# Shaping a minibinder to a helix and a strand

How does a small helical protein cover greasy side chains while satisfying the polar groups between them? Our target, a ubiquitin-like domain-containing protein, poses this problem where a helix meets a strand, mixing leucines and isoleucines with asparagines, lysines and exposed backbone. All the structures and binding effects here are computed, and none is measured.

Target sequence: MFEEDEFDEDLEDVAEKTPSISAKTPIPPPVVKGKKINLFFMSTIGPGEKKEKLGINTGNRVGDIKTTVGNLFGLNSPDFHLSYGGVTMDEANPLQDYDVGDGDTVLLIPASTAG

Starting binder: SNNSFDEEDEMKFILFIPQLFNLQGLDEDLTEEEERLYEELLEKYIKKFREFKERQKKEKKSEEEAKKELQEERSKLALEMADEFEEKVEELRQ

In silico complex, binder last:
């Protein structure tokens, strides 16, 4: 625990938000039963366009997906949003609320462009 | 002299793996054998990451190029580990 500011994101759920006090830390909040689908995440942010195929459990919250996908693309969460079908997805909702299907494409769009 | 930065890069990789696995549902209801498989693969992929860092030091690229390559390699290795884990779990459960 040398650099709290640097390791906060890396240690948020793993470094334990004091599990003896917060029962929510070891368990993801939504136990929404989803299914695993393959999605293509496509970004035009940064150097060159990137496209990654990733298996996703659709019960995950968009915000958690955004954080993990951001790490894959080398992007910070505040700098972009996830868009499906022209709609910016709400980070609080599980992915399945947006009726994404296997093989669909989700876009990473710049936050300055989306708002 | 930049030992803390090397540890930071490796820690980011190690902490990213469980996030990716959780997202893909790969960490659900694992048996003890499957947990051991996870640990074995993690050691394998940490070794691959360290070997990449050693090669990167020899290439004398700009800091910007090195940072980009590092992010790309972390992503590549994490995805390969997830694919290998899923495949081997399927074999064990047959």
């Amino acid at each position: 625990m040398f650099e709290e500011d640097e390791f906060d994101e890396d240690l948020e759920d793993v470094a334990e938000k004091t599990p003896s006090i917060s029962a929510k830390t070891p368990i993801p909040p939504p136990v929404v039963k989803g299914k695993k689908i393959n999605l293509f995440f496509m970004s035009t942010i940064g150097p060159g366009e990137k496209k990654e195929k990733l298996g996703i459990n659709t019960g995950n919250r968009v915000g958690d997906i955004k954080t993990t996908v951001g790490n894959l693309f080398g992007l910070n969460s505040p700098d972009f949003h996830l868009s499906y079908g022209g709609v910016t997805m709400d980070e609080a909702n599980p992915l399945q609320d947006y009726d994404v299907g296997d093989g669909d494409t989700v876009l990473l769009i710049p936050a300055s462009t989306a708002g | 002299s930049n030992n803390s930065f090397d540890e930071e890069d490796e820690m980011k990789f190690i902490l990213f793996i469980p996030q990716l696995f959780n997202l893909q549902g790969l960490d659900e209801d694992l048996t003890e054998e499957e947990e051991r498989l996870y640990e074995e693969l993690l050691e394998k992929y940490i070794k691959k990451f360290r070997e990449f860092k050693e090669r990167q030091k020899k290439e004398k690229k700009s800091e910007e190029e090195a940072k980009k390559e590092l992010q790309e390699e972390r992503s590549k290795l994490a995805l390969e580990m997830a694919d290998e884990f899923e495949e081997k779990v399927e074999e064990l459960r047959q």

At each step, a script makes substitutions in the incumbent, the best binder so far. The starting design meets the target with its first and third helices.

## p.Asn22Ser

This substitution is predicted to improve binding, and it carries forward. Asn22, in the first helix, only grazes target Asn60, and serine has no lasting contact. Binder Gln24, however, gains a backbone hydrogen bond to target Lys36, so the benefit may be indirect.

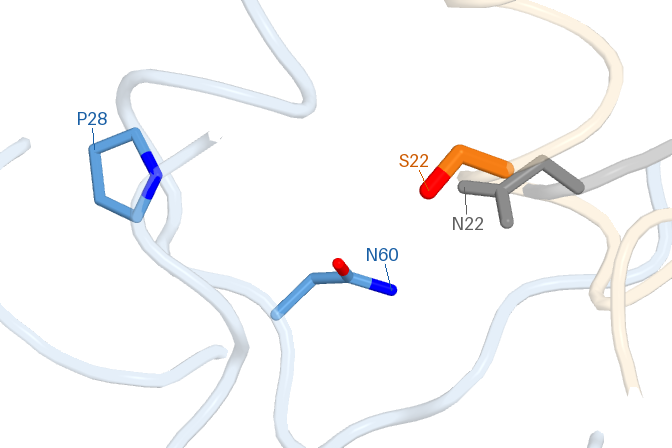
p.Asn22Ser, with the old side chain gray, the new one orange, and target Pro28 and Asn60 blue. In every panel, a dashed line is a polar contact in that particular model; the description keeps to bonds found in a majority of the models.

## p.Leu20Asp, p.Leu23Pro and p.Asp27Gln

Computed binding goes down sharply, and the incumbent stays. Binder Leu20 rests on target Thr68, while binder Leu23 nestles among target Ile56, Asn60, Ile65 and Thr68 and pairs backbones with Asn57. Binder Asp27 has no stable partner. The variant cannot be placed reliably. Burying a charge could be costly, as could proline's missing amide hydrogen, but neither is tested alone.

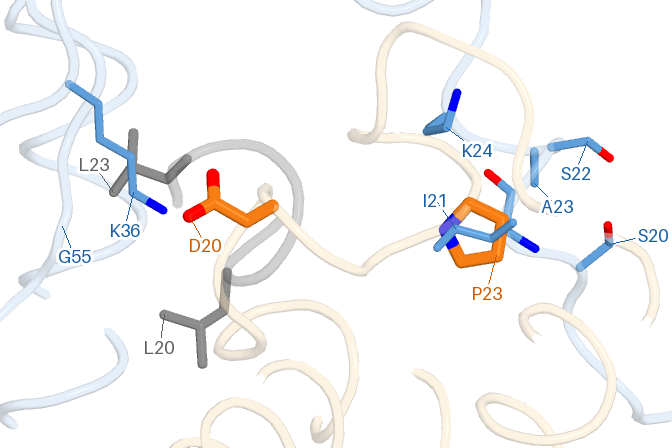
p.Leu23Pro and p.Leu20Asp on the earlier pose, with target residues including Lys36 and Gly55.

## p.Glu39Asp

Predicted binding is essentially unchanged, so we keep Glu39. Neither acid at this second-helix position holds on to the target, which may be why shortening it matters little.

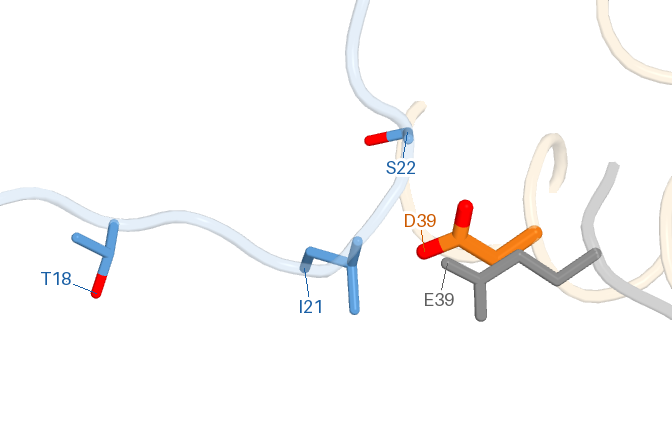
p.Glu39Asp with target Thr18, Ile21 and Ser22.

## p.Leu20Ile and p.Lys47Arg

The pair is computed to be favorable, and both join the incumbent. Isoleucine, still hydrophobic but branched nearer the backbone, keeps target Thr68 and adds Leu72. As the pose shifts, binder Ser22 and Glu28 gain hydrogen bonds to target Asn60 and Asn57, respectively, while binder Gln24 loses its bond to target Lys36. Position 47 makes no steady contact either way, so isoleucine is the likelier contributor, though it is not isolated.

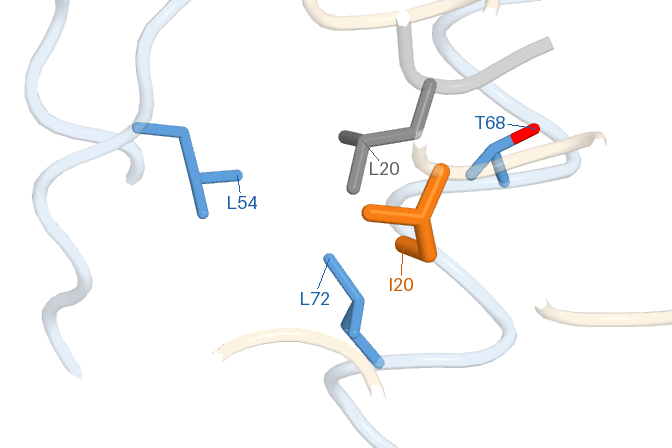
p.Leu20Ile with target Leu54, Thr68 and Leu72.

## p.Pro18Tyr and p.Leu79Phe

Together these are predicted to impair binding severely, and both are dropped. Binder Pro18 has no regular partner, whereas Leu79, in the third helix, lies against target Leu54 and Leu72. An aromatic ring might fit poorly there, but the variant offers no trustworthy pose to inspect.

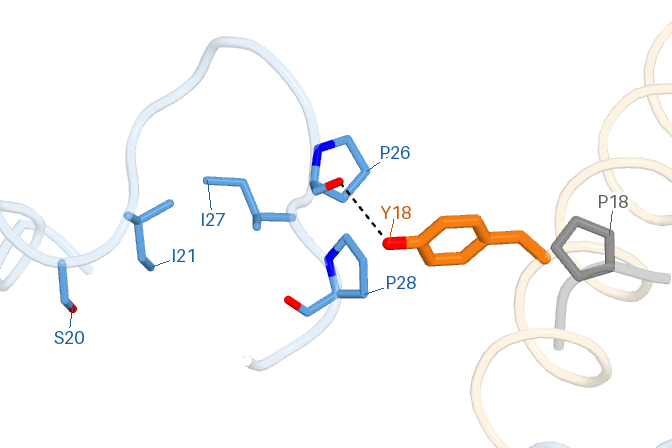
p.Pro18Tyr with target Ser20, Ile21, Pro26, Ile27 and Pro28.

## p.Asp27Phe, p.Glu43Arg and p.Ser75Asn

Computed binding stays about level, and the incumbent stands. Asn75 keeps serine's packing against target Leu72 and adds a hydrogen bond to its backbone. Binder Arg74 bonds to the backbone of target Asn71, the new Arg43 reaches target Thr18, and position 27 stays unengaged. Lost packing against target Gly74 and Leu54 may offset these gains.

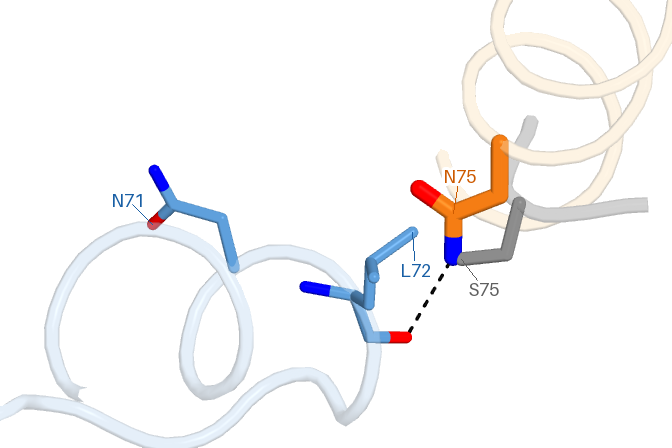
p.Ser75Asn with target Asn71 and Leu72.

## p.Ser22Arg, p.Gln71His and p.Ser75Asn

Computed binding goes up, and all three carry forward. Arg22 retains serine's backbone hydrogen bond to target Asn60. His71 keeps glutamine's bond to the backbone of target Leu72 but lets go of target Asn71 and Gly74. Binder Asn75 and Arg74 again bond to the target's backbone, while binder Leu79 leaves target Leu72.

Backbone carbonyls at a helix end often lack partners, so these donors plausibly suit the spot. Yet the Asn75 and Arg74 bonds also appear in the previous step, without a net gain, so they cannot by themselves explain this one.

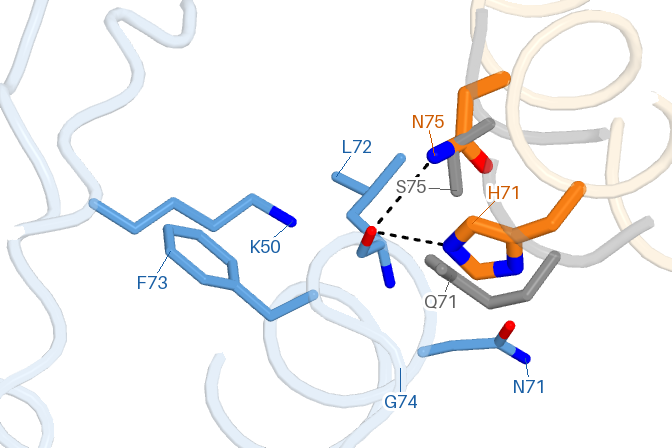
p.Gln71His and p.Ser75Asn with target Lys50 and Asn71 through Gly74.

## p.Gln24Ala

This trimming is computed to be unfavorable, and Gln24 stays. Alanine still lies against target Gly55, but the pose moves: binder Ile20 trades target Leu72 for Leu54, and binder Arg22 loses its bond to target Asn60. The longer side chain may help position the first helix.

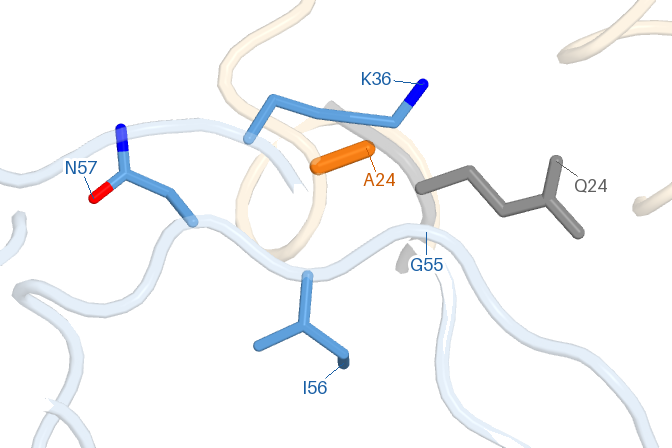
p.Gln24Ala with target Lys36, Gly55, Ile56 and Asn57.

## p.Gln19His and p.Leu79Val

The predicted effect is roughly neutral, and neither is kept. Binder Gln19 brushes target Thr68 and Asn71, while histidine, in a shifted pose, meets target Thr25. Valine gives up leucine's faint touch on target Leu54. A smaller residue at position 79 seems tolerable, although new contacts with target Pro19, Ile21 and Ile27 could mask a cost.

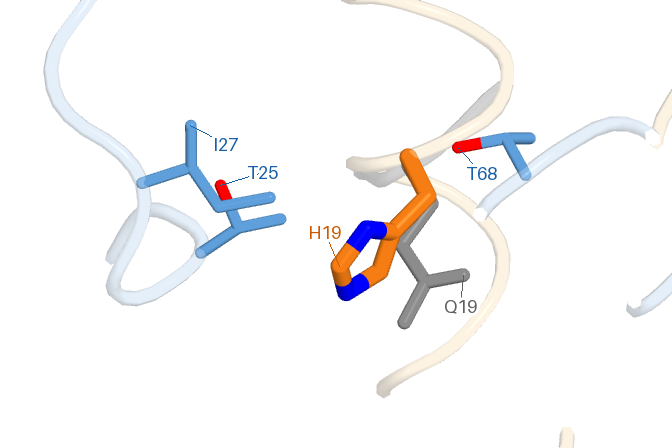
p.Gln19His with target Thr25, Ile27 and Thr68, the old binder overlaid on the new pose.

## p.Phe16Leu, p.Arg22Ser and p.His71Leu

This trio is predicted to impair binding and is set aside. Binder Phe16 spans target Asn71 and Leu72, but leucine reaches only Leu72. Ser22 lacks the bond to target Asn60. Leu71, whose side chain cannot donate a hydrogen bond, swaps the backbone of target Leu72 for packing against Phe73 and Gly74. Any of these losses could contribute.

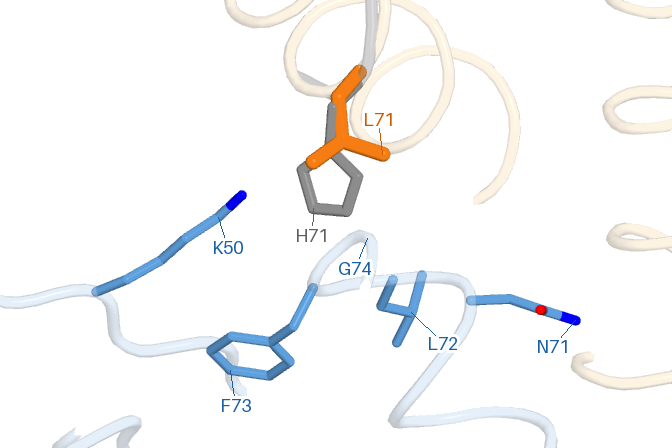
p.His71Leu with target Lys50 and Asn71 through Gly74, the old binder overlaid on the new pose.

## p.Gln24Ala, p.His71Gln and p.Leu79Phe

The combination is computed to be strongly unfavorable, so the incumbent holds. The original residues meet target Gly55, the Leu72 backbone and, lightly, Leu54; the variant finds no dependable pose. Ala24 is already costly alone, and Phe79 recurs from another steep decline. Gln71, present in earlier incumbents, seems a weaker suspect.

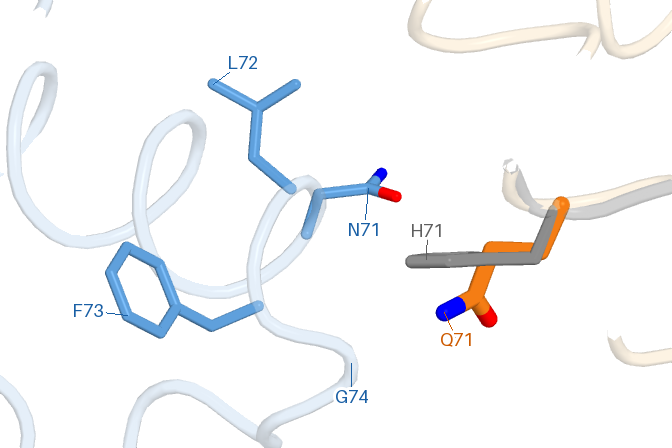
p.His71Gln on the earlier pose, with target Asn71 through Gly74.

## p.Gln19Leu, p.Ile20Ala and p.Glu86Leu

Computed binding goes far down, and none survives. Binder Gln19 is only lightly engaged, but Ile20 presses on target Leu72, and binder Glu86 forms a salt bridge with target Lys36. With no reliable structure, we can only infer that shrinking a hydrophobic contact, removing a paired charge, or both, does the harm.

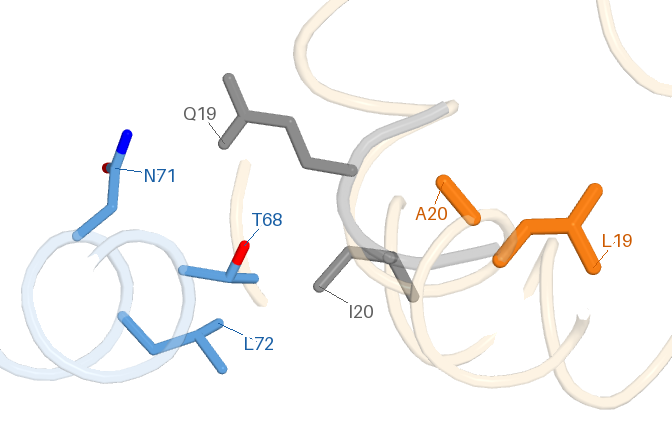
p.Ile20Ala and p.Gln19Leu on the earlier pose, with target Thr68, Asn71 and Leu72.

## p.Ile20Met, p.His71Phe and p.Arg74Thr

These are predicted to impair binding greatly and are discarded. Met20 preserves contact with target Leu72. Phe71, though, lies against target Gly74 without histidine's hydrogen bond, and the short Thr74 loses arginine's bonds to the backbone and side chain of target Asn71. Lost polar pairing at the helix end is a plausible cause.

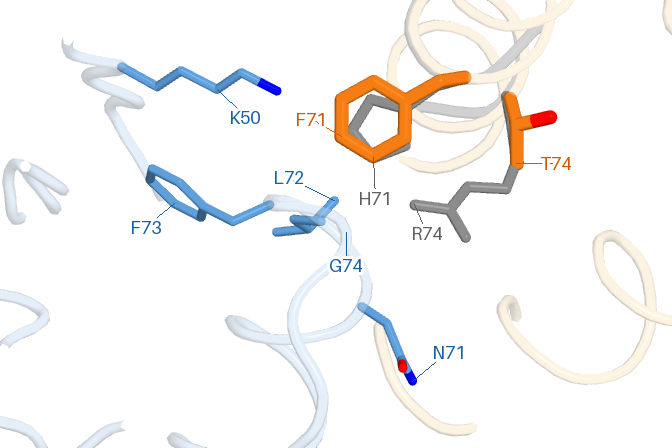
p.His71Phe and p.Arg74Thr with target Lys50 and Asn71 through Gly74, the old binder overlaid on the new pose.

## p.Phe16His

On its own, this substitution is computed to be highly unfavorable, and Phe16 remains. Histidine keeps target Leu72 but loses Asn71, and binder Arg74 slips off that asparagine's backbone. A smaller, more polar ring apparently covers this helix face poorly.

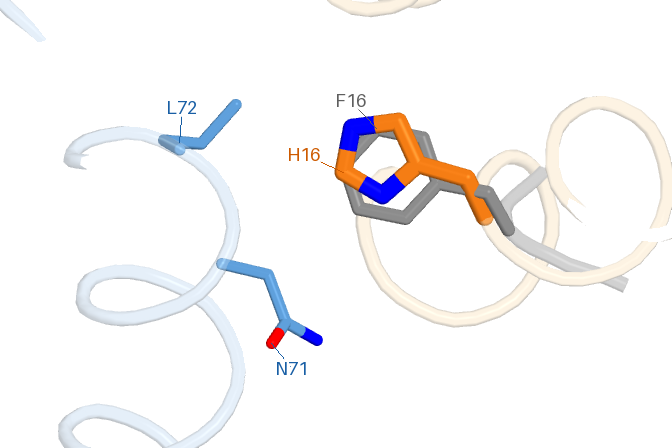
p.Phe16His with target Asn71 and Leu72.

## p.Leu79Phe

Computed binding goes down steeply, so we retain Leu79. Leucine only skims target Leu54, whereas phenylalanine presses against Leu54 and Leu72. Added packing does not explain a loss; perhaps the ring wedges the binder into a poorer position, since the pose shifts.

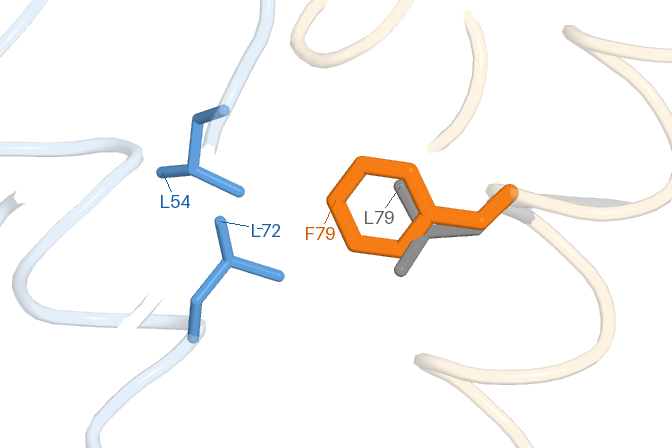
p.Leu79Phe with target Leu54 and Leu72, the old binder overlaid on the new pose.

## p.Pro18Tyr and p.Leu79Phe, revisited

On the present incumbent, this pair is again predicted to impair binding severely and is not adopted. Tyr18 reaches target Thr25, and Phe79 meets target Leu54 and Leu72. Meanwhile, binder Ile20 and Arg22 lose target Leu72 and Asn60, respectively. Phe79 alone suffices for a large decline, leaving tyrosine's effect unresolved.

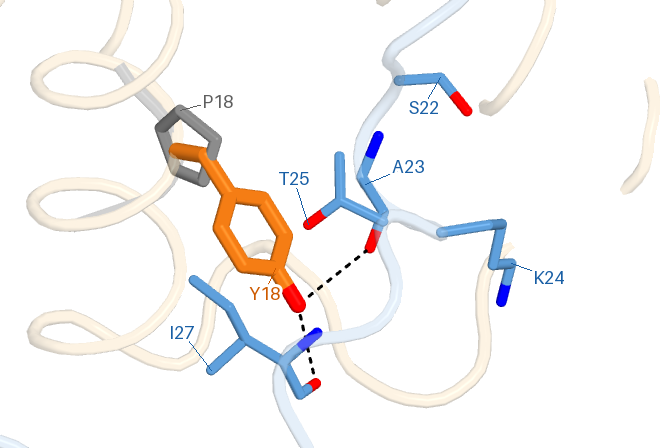
p.Pro18Tyr with target Ser22 through Thr25 and Ile27, the old binder overlaid on the new pose.

## p.Phe16Leu and p.Glu43Arg

Computed binding goes down, and the incumbent is unchanged. Leu16 again holds target Leu72 without Asn71, while position 43 is unengaged before and after. Binder Gln19 gains a hydrogen bond to target Thr68, but binder Ile20 and Arg22 lose their partners. The missing ring is the likelier cause, consistent with the other substitutions at position 16.

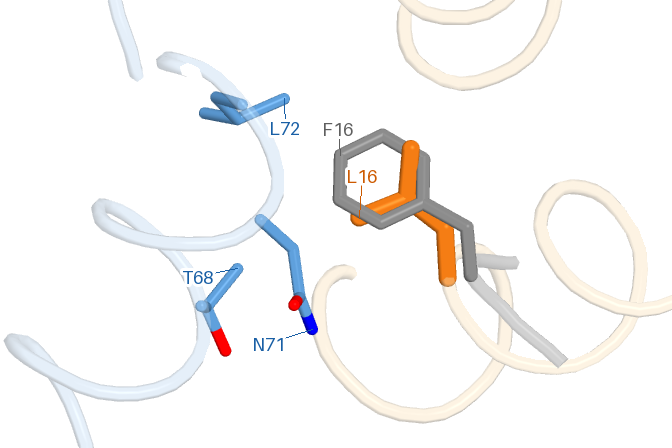
p.Phe16Leu with target Thr68, Asn71 and Leu72, the old binder overlaid on the new pose.

## What this target wants

The best design emerges from the seventh step, with computed binding far above the start. It carries p.Leu20Ile, p.Asn22Arg, p.Lys47Arg, p.Gln71His and p.Ser75Asn.

Final binder: SNNSFDEEDEMKFILFIPQIFRLQGLDEDLTEEEERLYEELLEKYIRKFREFKERQKKEKKSEEEAKKELHEERNKLALEMADEFEEKVEELRQ

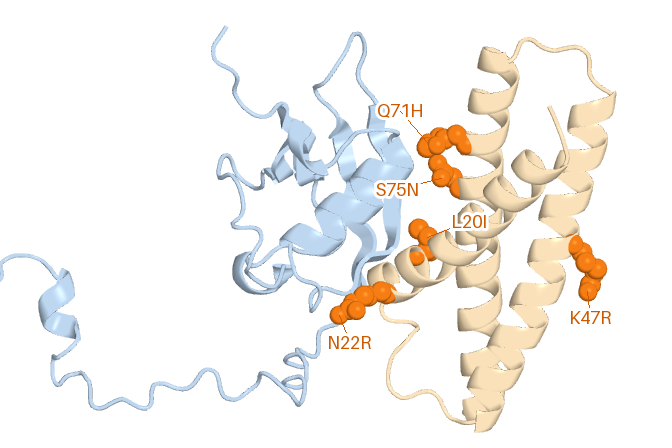
The final complex, with the target pale blue, the binder pale orange, and side chains that differ from the start as orange spheres.

Its interface is confidently modelled. On the binder's first helix, the predictions favor a nonpolar aromatic at position 16, over target Asn71 and Leu72, and a branched aliphatic such as isoleucine at 20. Binder Leu23 covers target Ile56, Ile65 and Thr68 and pairs backbones with Asn57. Binder position 22 holds target Asn60 through its own backbone, and glutamine is preferred to alanine at 24.

On the third helix, the predictions favor hydrogen-bond donors, here His71, Arg74 and Asn75, facing the backbone of target Asn71 and Leu72, with a modest aliphatic at binder position 79. Binder Asp29 and Glu86 supply acids for target Lys33 and Lys36.

The predictions argue most directly against phenylalanine at binder position 79, histidine at 16 and, less strongly, alanine at 24. With less certainty, because the substitutions come in groups, they also disfavor leucine at 16, proline at 23, an acid or alanine at 20, and stripping the donors from 71 and 74 or the charge from 86.